Mutating a minibinder against an ACT domain-containing protein

The starting design is a helical minibinder of 84 residues, and its target is an ACT domain-containing protein. All structures and binding effects here come from computation, and none is measured.

Target sequence, possibly a single domain of the protein: MKIKQISVFLENKRGRLYEALSALADQNINIRALSIADTSEFGILRMIVTDPEKAKEVLEKNEFTVKLTNVIAMAVKDKPGGLAEALKHLYDANINIEYIYAFVEKSGEKAVVVIRTENLDRTISILQEKGIALLSWEDVLAL

Starting design: SREERRRELYKKVFLIIADLEEASDSEPITLEDVFERISELEGYDEFRDELREAAVQLYEEGFRASLDRQLERFAEAAREHAER

This is the structural model for those sequences.
Amino acid sequence: MKIKQISVFLENKRGRLYEALSALADQNINIRALSIADTSEFGILRMIVTDPEKAKEVLEKNEFTVKLTNVIAMAVKDKPGGLAEALKHLYDANINIEYIYAFVEKSGEKAVVVIRTENLDRTISILQEKGIALLSWEDVLAL
Amino acid sequence: SREERRRELYKKVFLIIADLEEASDSEPITLEDVFERISELEGYDEFRDELREAAVQLYEEGFRASLDRQLERFAEAAREHAER
Repeated sequence: MKIKQISVFLENKRGRLYEALSALADQNINIRALSIADTSEFGILRMIVTDPEKAKEVLEKNEFTVKLTNVIAMAVKDKPGGLAEALKHLYDANINIEYIYAFVEKSGEKAVVVIRTENLDRTISILQEKGIALLSWEDVLAL
Repeated sequence: SREERRRELYKKVFLIIADLEEASDSEPITLEDVFERISELEGYDEFRDELREAAVQLYEEGFRASLDRQLERFAEAAREHAER
């Protein structure tokens, strides 16, 4: 139930985000989810894309520093408290959440959320035990 | 230039943290793990303080954020506002 996220180091230079997104668009690589974490000196662009290995090659060819990372996609009720209910299971288990962001598309009536925690294996076990649906890579591609 | 060399080292700090994250699906990475790895970079002595600060920023703001820590900060800020 682990899926691949692409992480891109963004220098504090004008236009680098646009350049990264344009390079992917030129290769017809779709973006399912995206998040930017900024610091004073640089940023990290995190994405779920339709072809992460190709995306890595394309971005590296365009001189971006890139890595692939394992993350989890979970389907949560798209209504007040739905995300909080899912996260409470991890809170009760004392698992720290490193980051979280949303997919562009829903899975039916449910919102899809990317999550990385300090312990993905325990996170998977707990969420499945609590009946939270996790998306496989095939599920991500079908969205 | 010195600034170009510094920026290249920042990319290496990012890669080090990303590599530790990838290798560590079942255990948290620590800032000490990051510091140990960046200390081995060529050019570390010249940019020691800058690289350690970048590592802290990437580790705390980019790769690791505790939901509990964010809730504690929010609660403290709310109390301080009410006291004013």

On the binder's helix 1, Phe14 lies across target strand residues including Phe9 and Ile44, while Lys11 and Asp19 form salt bridges with target Glu11 and Lys67. In the following loop, Asp25 pairs with target Lys2 and Arg116. Helix 3 sets Leu58 against target Phe42 and Ile44, and the loop after it reaches target Glu98 and Glu118. Each candidate is made from, and compared with, the parent sequence, meaning the best design so far. All mutations are in the binder.

1. Tyr10→Phe and Asp19→Glu, both in helix 1, leave predicted binding about unchanged. Phe10 keeps the tyrosine's contacts with target Glu41 and Phe42 and adds target Phe9. Glu19 has the same charge as aspartate but loses the salt bridge to target Lys67, and the bridges from binder Lys11 and Glu21 also go. Gains and losses may cancel. Neither mutation is kept.

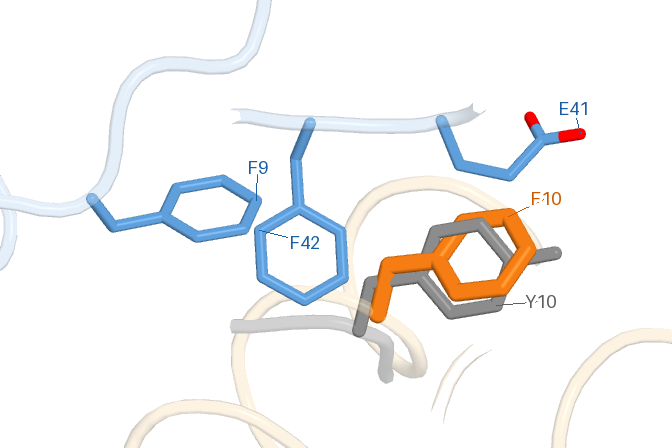
Tyr10→Phe, with the old side chain in gray, the new one in orange, and target Phe9, Glu41 and Phe42 in blue. In every panel, a dashed line is a polar contact in that particular model; some don't hold up in repeat predictions, and the text doesn't count them.

2. Glu61→Leu, in helix 3, is predicted to improve binding. The glutamate only grazes target Ala37, whereas leucine settles against target Ala37, Asp38, Thr39 and Ile44. The likely benefit is twofold: a nonpolar side chain covers this patch, and a negative charge leaves the neighborhood of an aspartate. This candidate becomes the parent sequence.

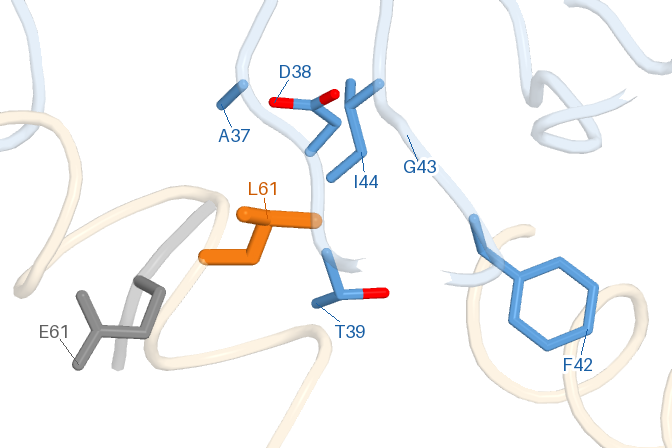
Glu61→Leu beside target Ala37, Asp38, Thr39 and Ile44.

3. With Arg6→Pro, predicted binding is reduced. The arginine's salt bridge to target Glu41 disappears, and proline makes no lasting contact. Proline also lacks the backbone NH used in helical hydrogen bonds, so it may disturb helix 1. Arg6 stays.

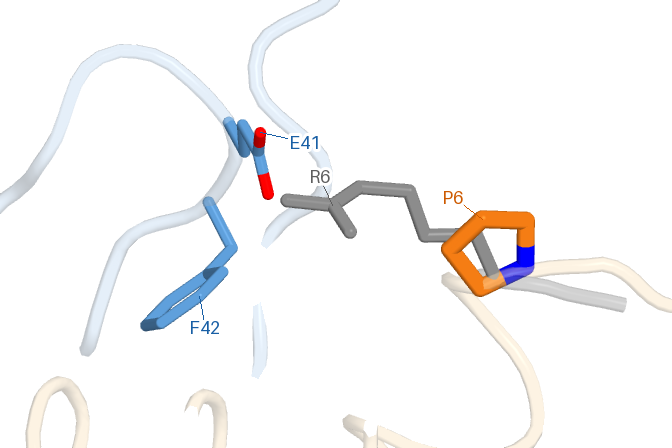
Arg6→Pro near target Glu41 and Phe42.

4. Leu61→Arg is inferior by the score. Arginine forms a salt bridge with target Asp38 but gives up the leucine's fit against target Ala37, Asp38, Thr39 and Ile44. An ion pair, which must compete with water, appears to be a poor exchange for that packing. The parent sequence keeps Leu61.

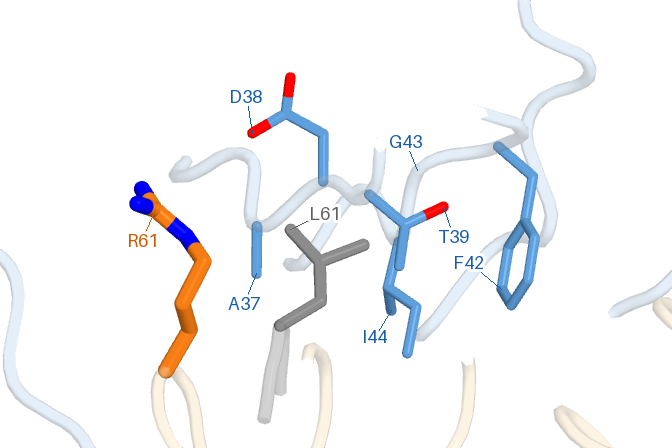
Leu61→Arg with target Ala37, Asp38, Thr39 and Ile44.

5. Phe63→Tyr, in the loop after helix 3, makes little difference to predicted binding. In the parent sequence the phenylalanine rests on target Glu98 and Tyr99, while tyrosine only brushes these and target Arg46. The added hydroxyl finds no steady partner, and the looser ring contact seems to cost little. The mutation is not carried forward.

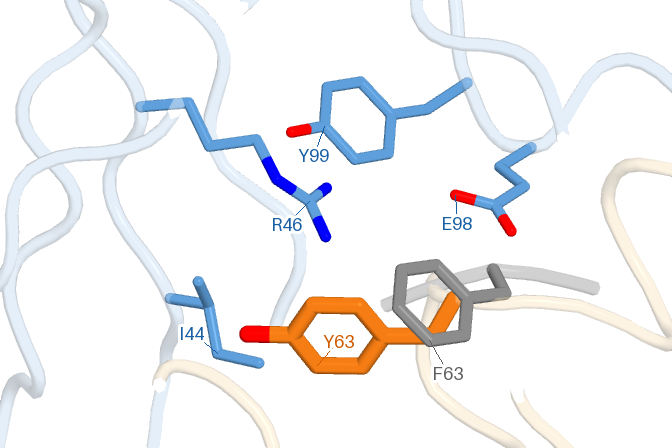
Phe63→Tyr among target Ile44, Arg46, Glu98 and Tyr99.

6. Ser26→Arg, in the loop after helix 1, makes the design less likely to bind, by the model. Arginine retains the backbone hydrogen bond with target Asn119 and lies against target Asp121, but forms no salt bridge. The serine's other hydrogen bonds to both residues vanish, and the binder shifts on the target. A short polar side chain probably suits this spacing better, and Ser26 stays.

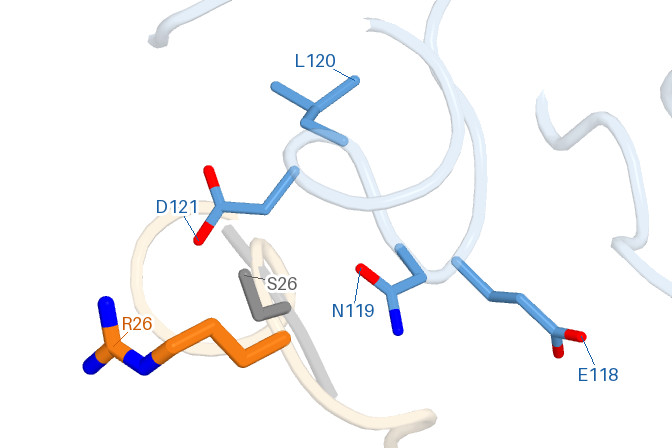
Ser26→Arg next to target Glu118, Asn119, Leu120 and Asp121.

7. Phe63→Gly is superior by the score. The ring's contacts with target Glu98 and Tyr99 give way to faint ones with target Asn96, Ile97 and Glu98. In helix 3, binder Ala54 and Gln57 now meet target Phe42, and Gln57 hydrogen-bonds to target Thr39, although helix 1 loses some contacts, including the Arg6 salt bridge. A more flexible loop may let helix 3 seat better. Gly63 joins the parent sequence.

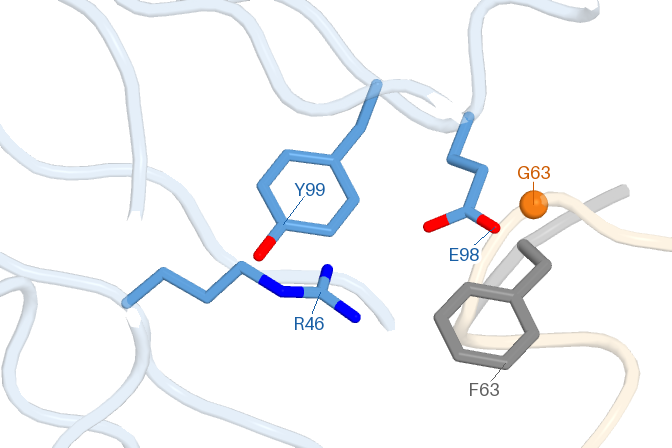
Phe63→Gly near target Arg46, Glu98 and Tyr99.

8. Tyr10→Phe, now on its own, leaves predicted binding essentially level. Either ring leans on target Phe42, which suggests that the hydroxyl matters little. Binder Arg6 regains its salt bridge with target Glu41 without evident benefit. Tyr10 is retained.

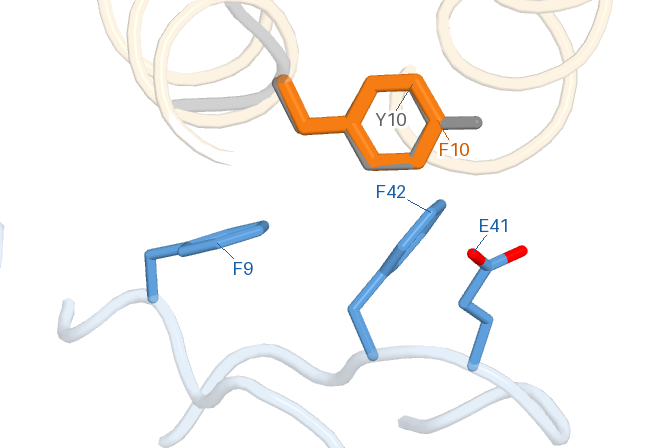
Tyr10→Phe beside target Phe9, Glu41 and Phe42.

9. Leu61→Trp is predicted to impair binding. Tryptophan keeps all the leucine's partners, which now include target Phe42 and Arg46, and adds target Gly43. However, binder Gln57 loses its hydrogen bond to target Thr39, and binder Leu58 leaves target Phe9. The bulky ring may fit only at its neighbors' expense, and it is not kept.

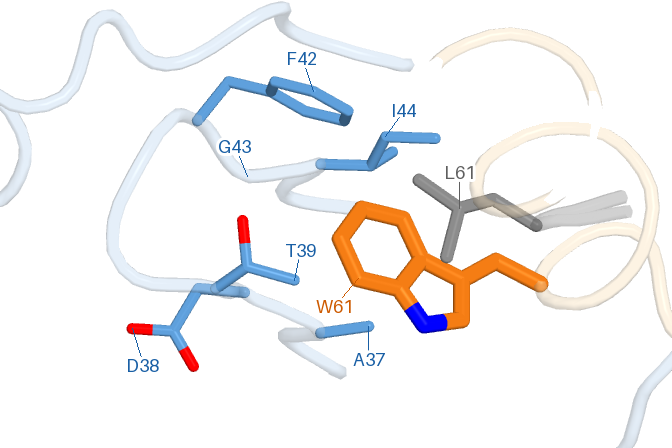
Leu61→Trp with target Ala37, Asp38, Thr39, Phe42, Gly43 and Ile44.

10. When Ser26→Gly is combined with Gly63→Glu, predicted binding is reduced. Gly26 loses the hydrogen bonds to target Asn119 and Asp121, and binder Glu63 brings a negative charge close to target Glu98. Either change could be responsible, and this candidate cannot separate them. Both are dropped.

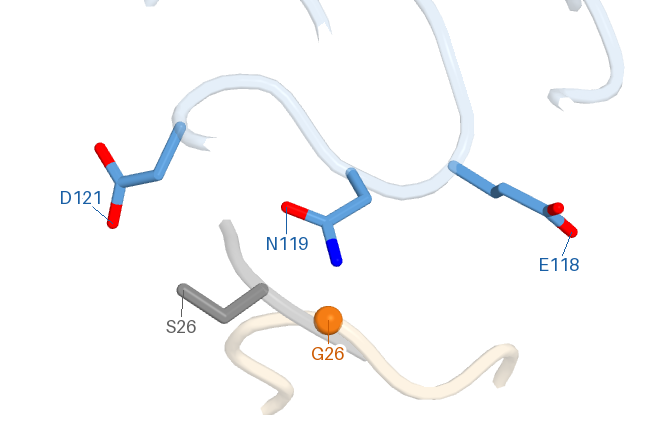
Ser26→Gly near target Glu118, Asn119 and Asp121.

11. Leu61→Arg, this time with Gly63 in place, is far inferior by the score. Arginine makes only a hydrogen bond to the backbone of target Asp38, replacing the leucine's broad contact with target Ala37, Asp38, Thr39, Phe42 and Ile44 and its backbone hydrogen bond with target Arg46. The penalty may exceed that of candidate 4 because leucine now does more and no salt bridge compensates. Leu61 stays.

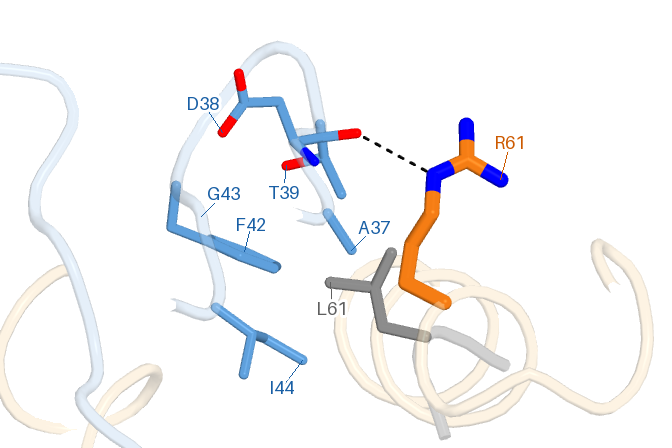
Leu61→Arg among target Ala37, Asp38, Thr39, Phe42 and Ile44.

12. After Leu15→Thr in helix 1, predicted binding is about the same. Leucine touches target Thr65 and Lys67, while the shorter threonine reaches only the lysine. The lost contact appears to contribute little. The parent sequence stands.

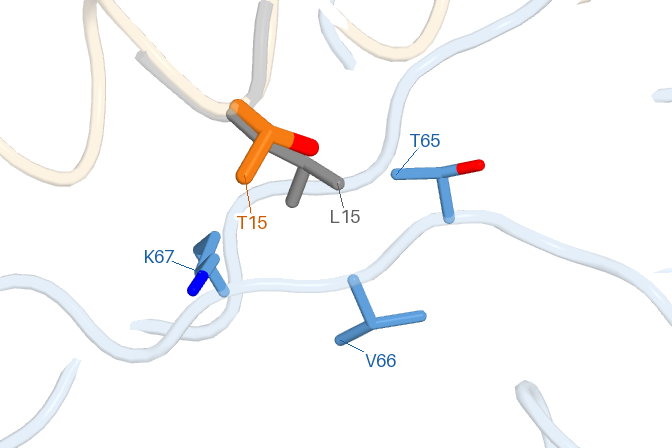
Leu15→Thr beside target Thr65, Val66 and Lys67.

13. Tyr10→Phe together with Arg64→Glu is predicted to impair binding severely. Phe10 still meets target Phe42. In the loop after helix 3, Arg64 has a salt bridge to target Glu98, whereas Glu64 holds no stable contact. Since Tyr10→Phe alone is neutral in candidate 8, the charge reversal beside an acidic target residue is the probable cause. Neither mutation is kept.

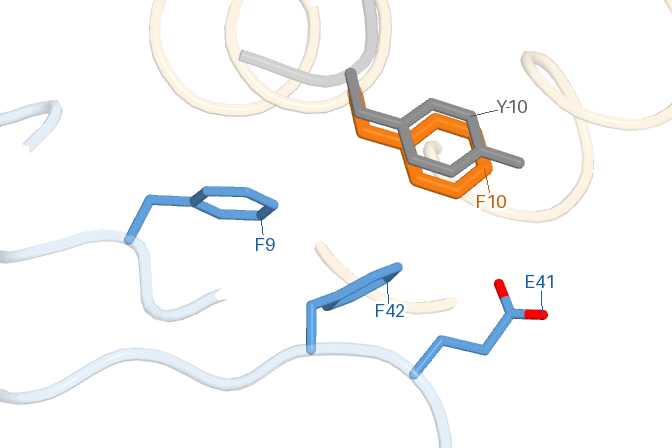
Tyr10→Phe with target Phe9, Glu41 and Phe42.

14. With Ala18→Gly in helix 1, predicted binding is improved. Alanine sits against target Lys67. Glycine hardly reaches it, and binder Phe14 now contacts that lysine. Glycine usually destabilizes a helix, but removing the methyl group may let this one lie closer to the target strand. Gly18 is carried forward.

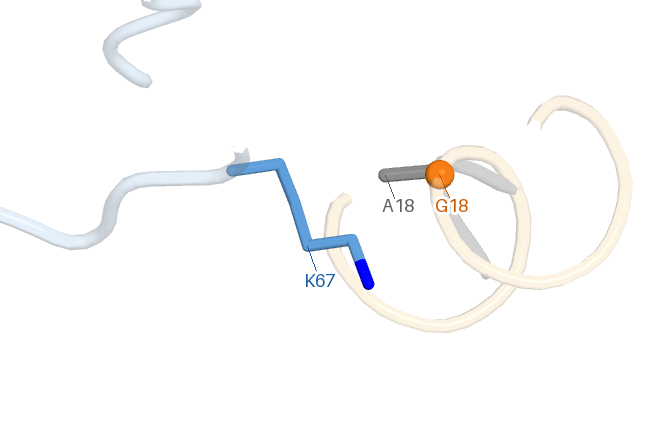
Ala18→Gly next to target Lys67.

15. Phe14→Ala and Gly62→Gln make the design much less likely to bind, by the model. The Phe14 ring spans target Ser7, Val8, Phe9, Ile44, Thr65, Val66 and Lys67, of which alanine keeps only Phe9. In helix 3, Gln62 merely skims the target, as glycine does. Loss of the ring is the likelier cause, though neither mutation is tested alone. Both are discarded.

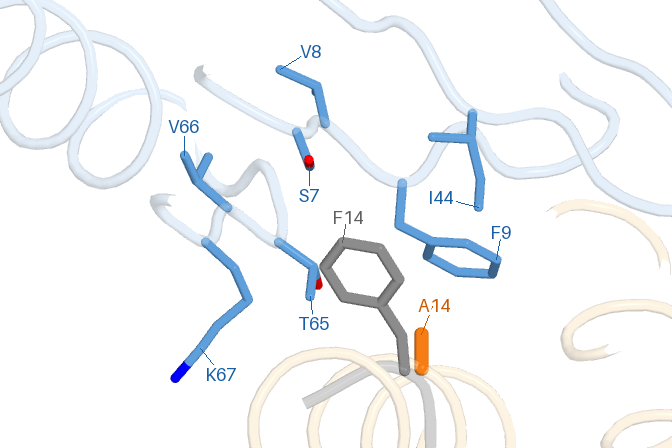
Phe14→Ala over target Ser7, Val8, Phe9, Ile44, Thr65, Val66 and Lys67.

16. Glu22→Trp, in helix 1, is inferior by the score. A salt bridge with target Lys67 is exchanged for contact with target Asn70. A large aromatic group seems less suited to this polar spot than a complementary charge, and Glu22 stays.

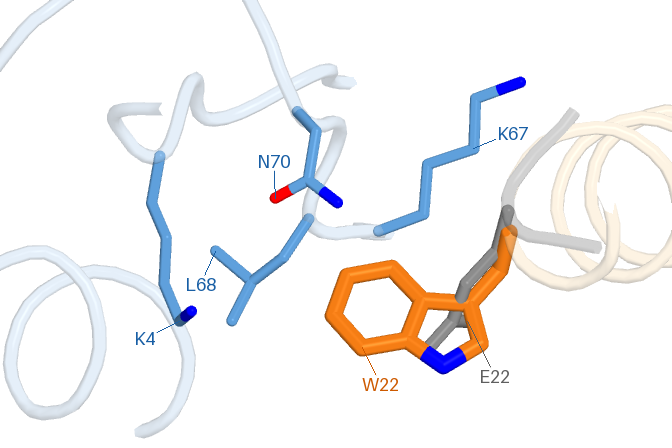
Glu22→Trp near target Lys4, Lys67, Leu68 and Asn70.

17. Ile38→Val with Arg64→His is predicted to improve binding. Binder position 38, in helix 2, has no persistent target contact with either side chain. His64 replaces the salt bridge to target Glu98 with a hydrogen bond. Meanwhile, binder Glu27 and Pro28 engage target Glu118, and binder Gly63 gains a backbone hydrogen bond with target Asn96. Both loops may fit better, but the credit cannot be assigned to one mutation. Both enter the parent sequence.

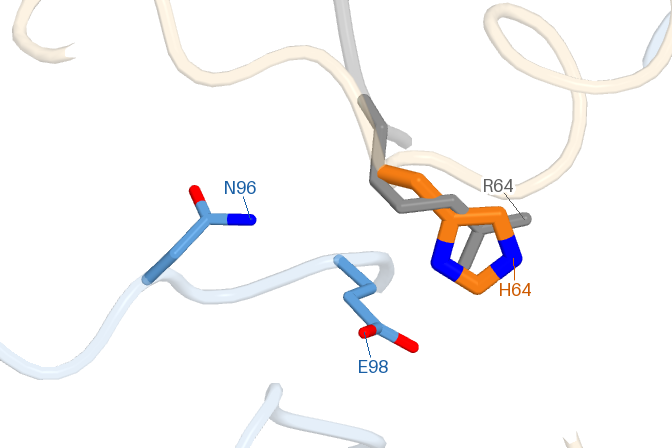
Arg64→His beside target Asn96 and Glu98.

18. With the loop mutations Ser26→Leu and Ser66→His, predicted binding is reduced. Leu26 keeps the backbone hydrogen bond with target Asn119 and touches target Asp121, but cannot replace the serine's hydrogen bond to it. His66 only grazes target Asn96, where serine sits snugly. Either loss may matter, and both serines stay.

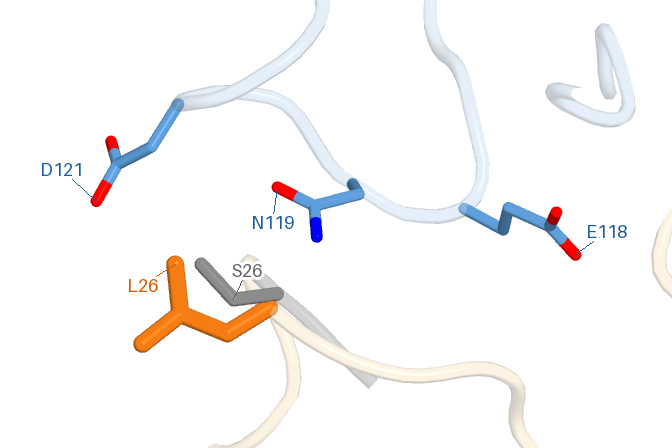
Ser26→Leu with target Glu118, Asn119 and Asp121.

The best design overall is candidate 17, which carries Ala18→Gly, Ile38→Val, Glu61→Leu, Phe63→Gly and Arg64→His. It is far superior to the starting design by the score, and its interface is predicted with confidence.

Final design: SREERRRELYKKVFLIIGDLEEASDSEPITLEDVFERVSELEGYDEFRDELREAAVQLYELGGHASLDRQLERFAEAAREHAER

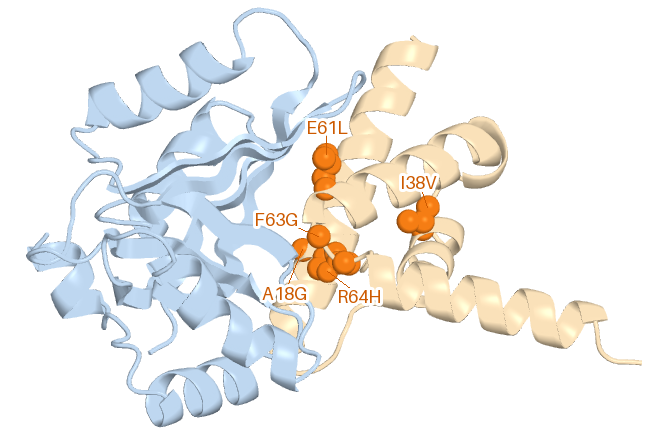
The final complex, with the target in pale blue, the binder in pale orange and the side chains that differ from the start as orange spheres.

Against this target, the predictions favor a nonpolar center covering target Phe9, Phe42 and Ile44. The binder supplies it with an aromatic ring at position 14 and leucines at 58 and 61, supported by either tyrosine or phenylalanine at 10. The evidence is clearest at 61, where leucine is preferred to glutamate, arginine and the larger tryptophan. At binder positions 18 and 63, glycine is favored over the starting residues, perhaps because it lets neighboring side chains settle.

Around that center, the predictions favor matched polar groups on the binder: an acid at 22 for target Lys67, a small hydrogen-bonding serine at 26 for target Asn119 and Asp121, and a hydrogen-bond donor such as histidine or arginine at 64 for target Glu98. Binder Asp25 pairs with target Lys2 and Arg116 in both the starting and final designs, though no mutation tests it. The modelled results argue against proline at 6, charge or excess bulk at 61 and, on the evidence of paired mutations, removing the ring at 14 or placing acids at 63 or 64.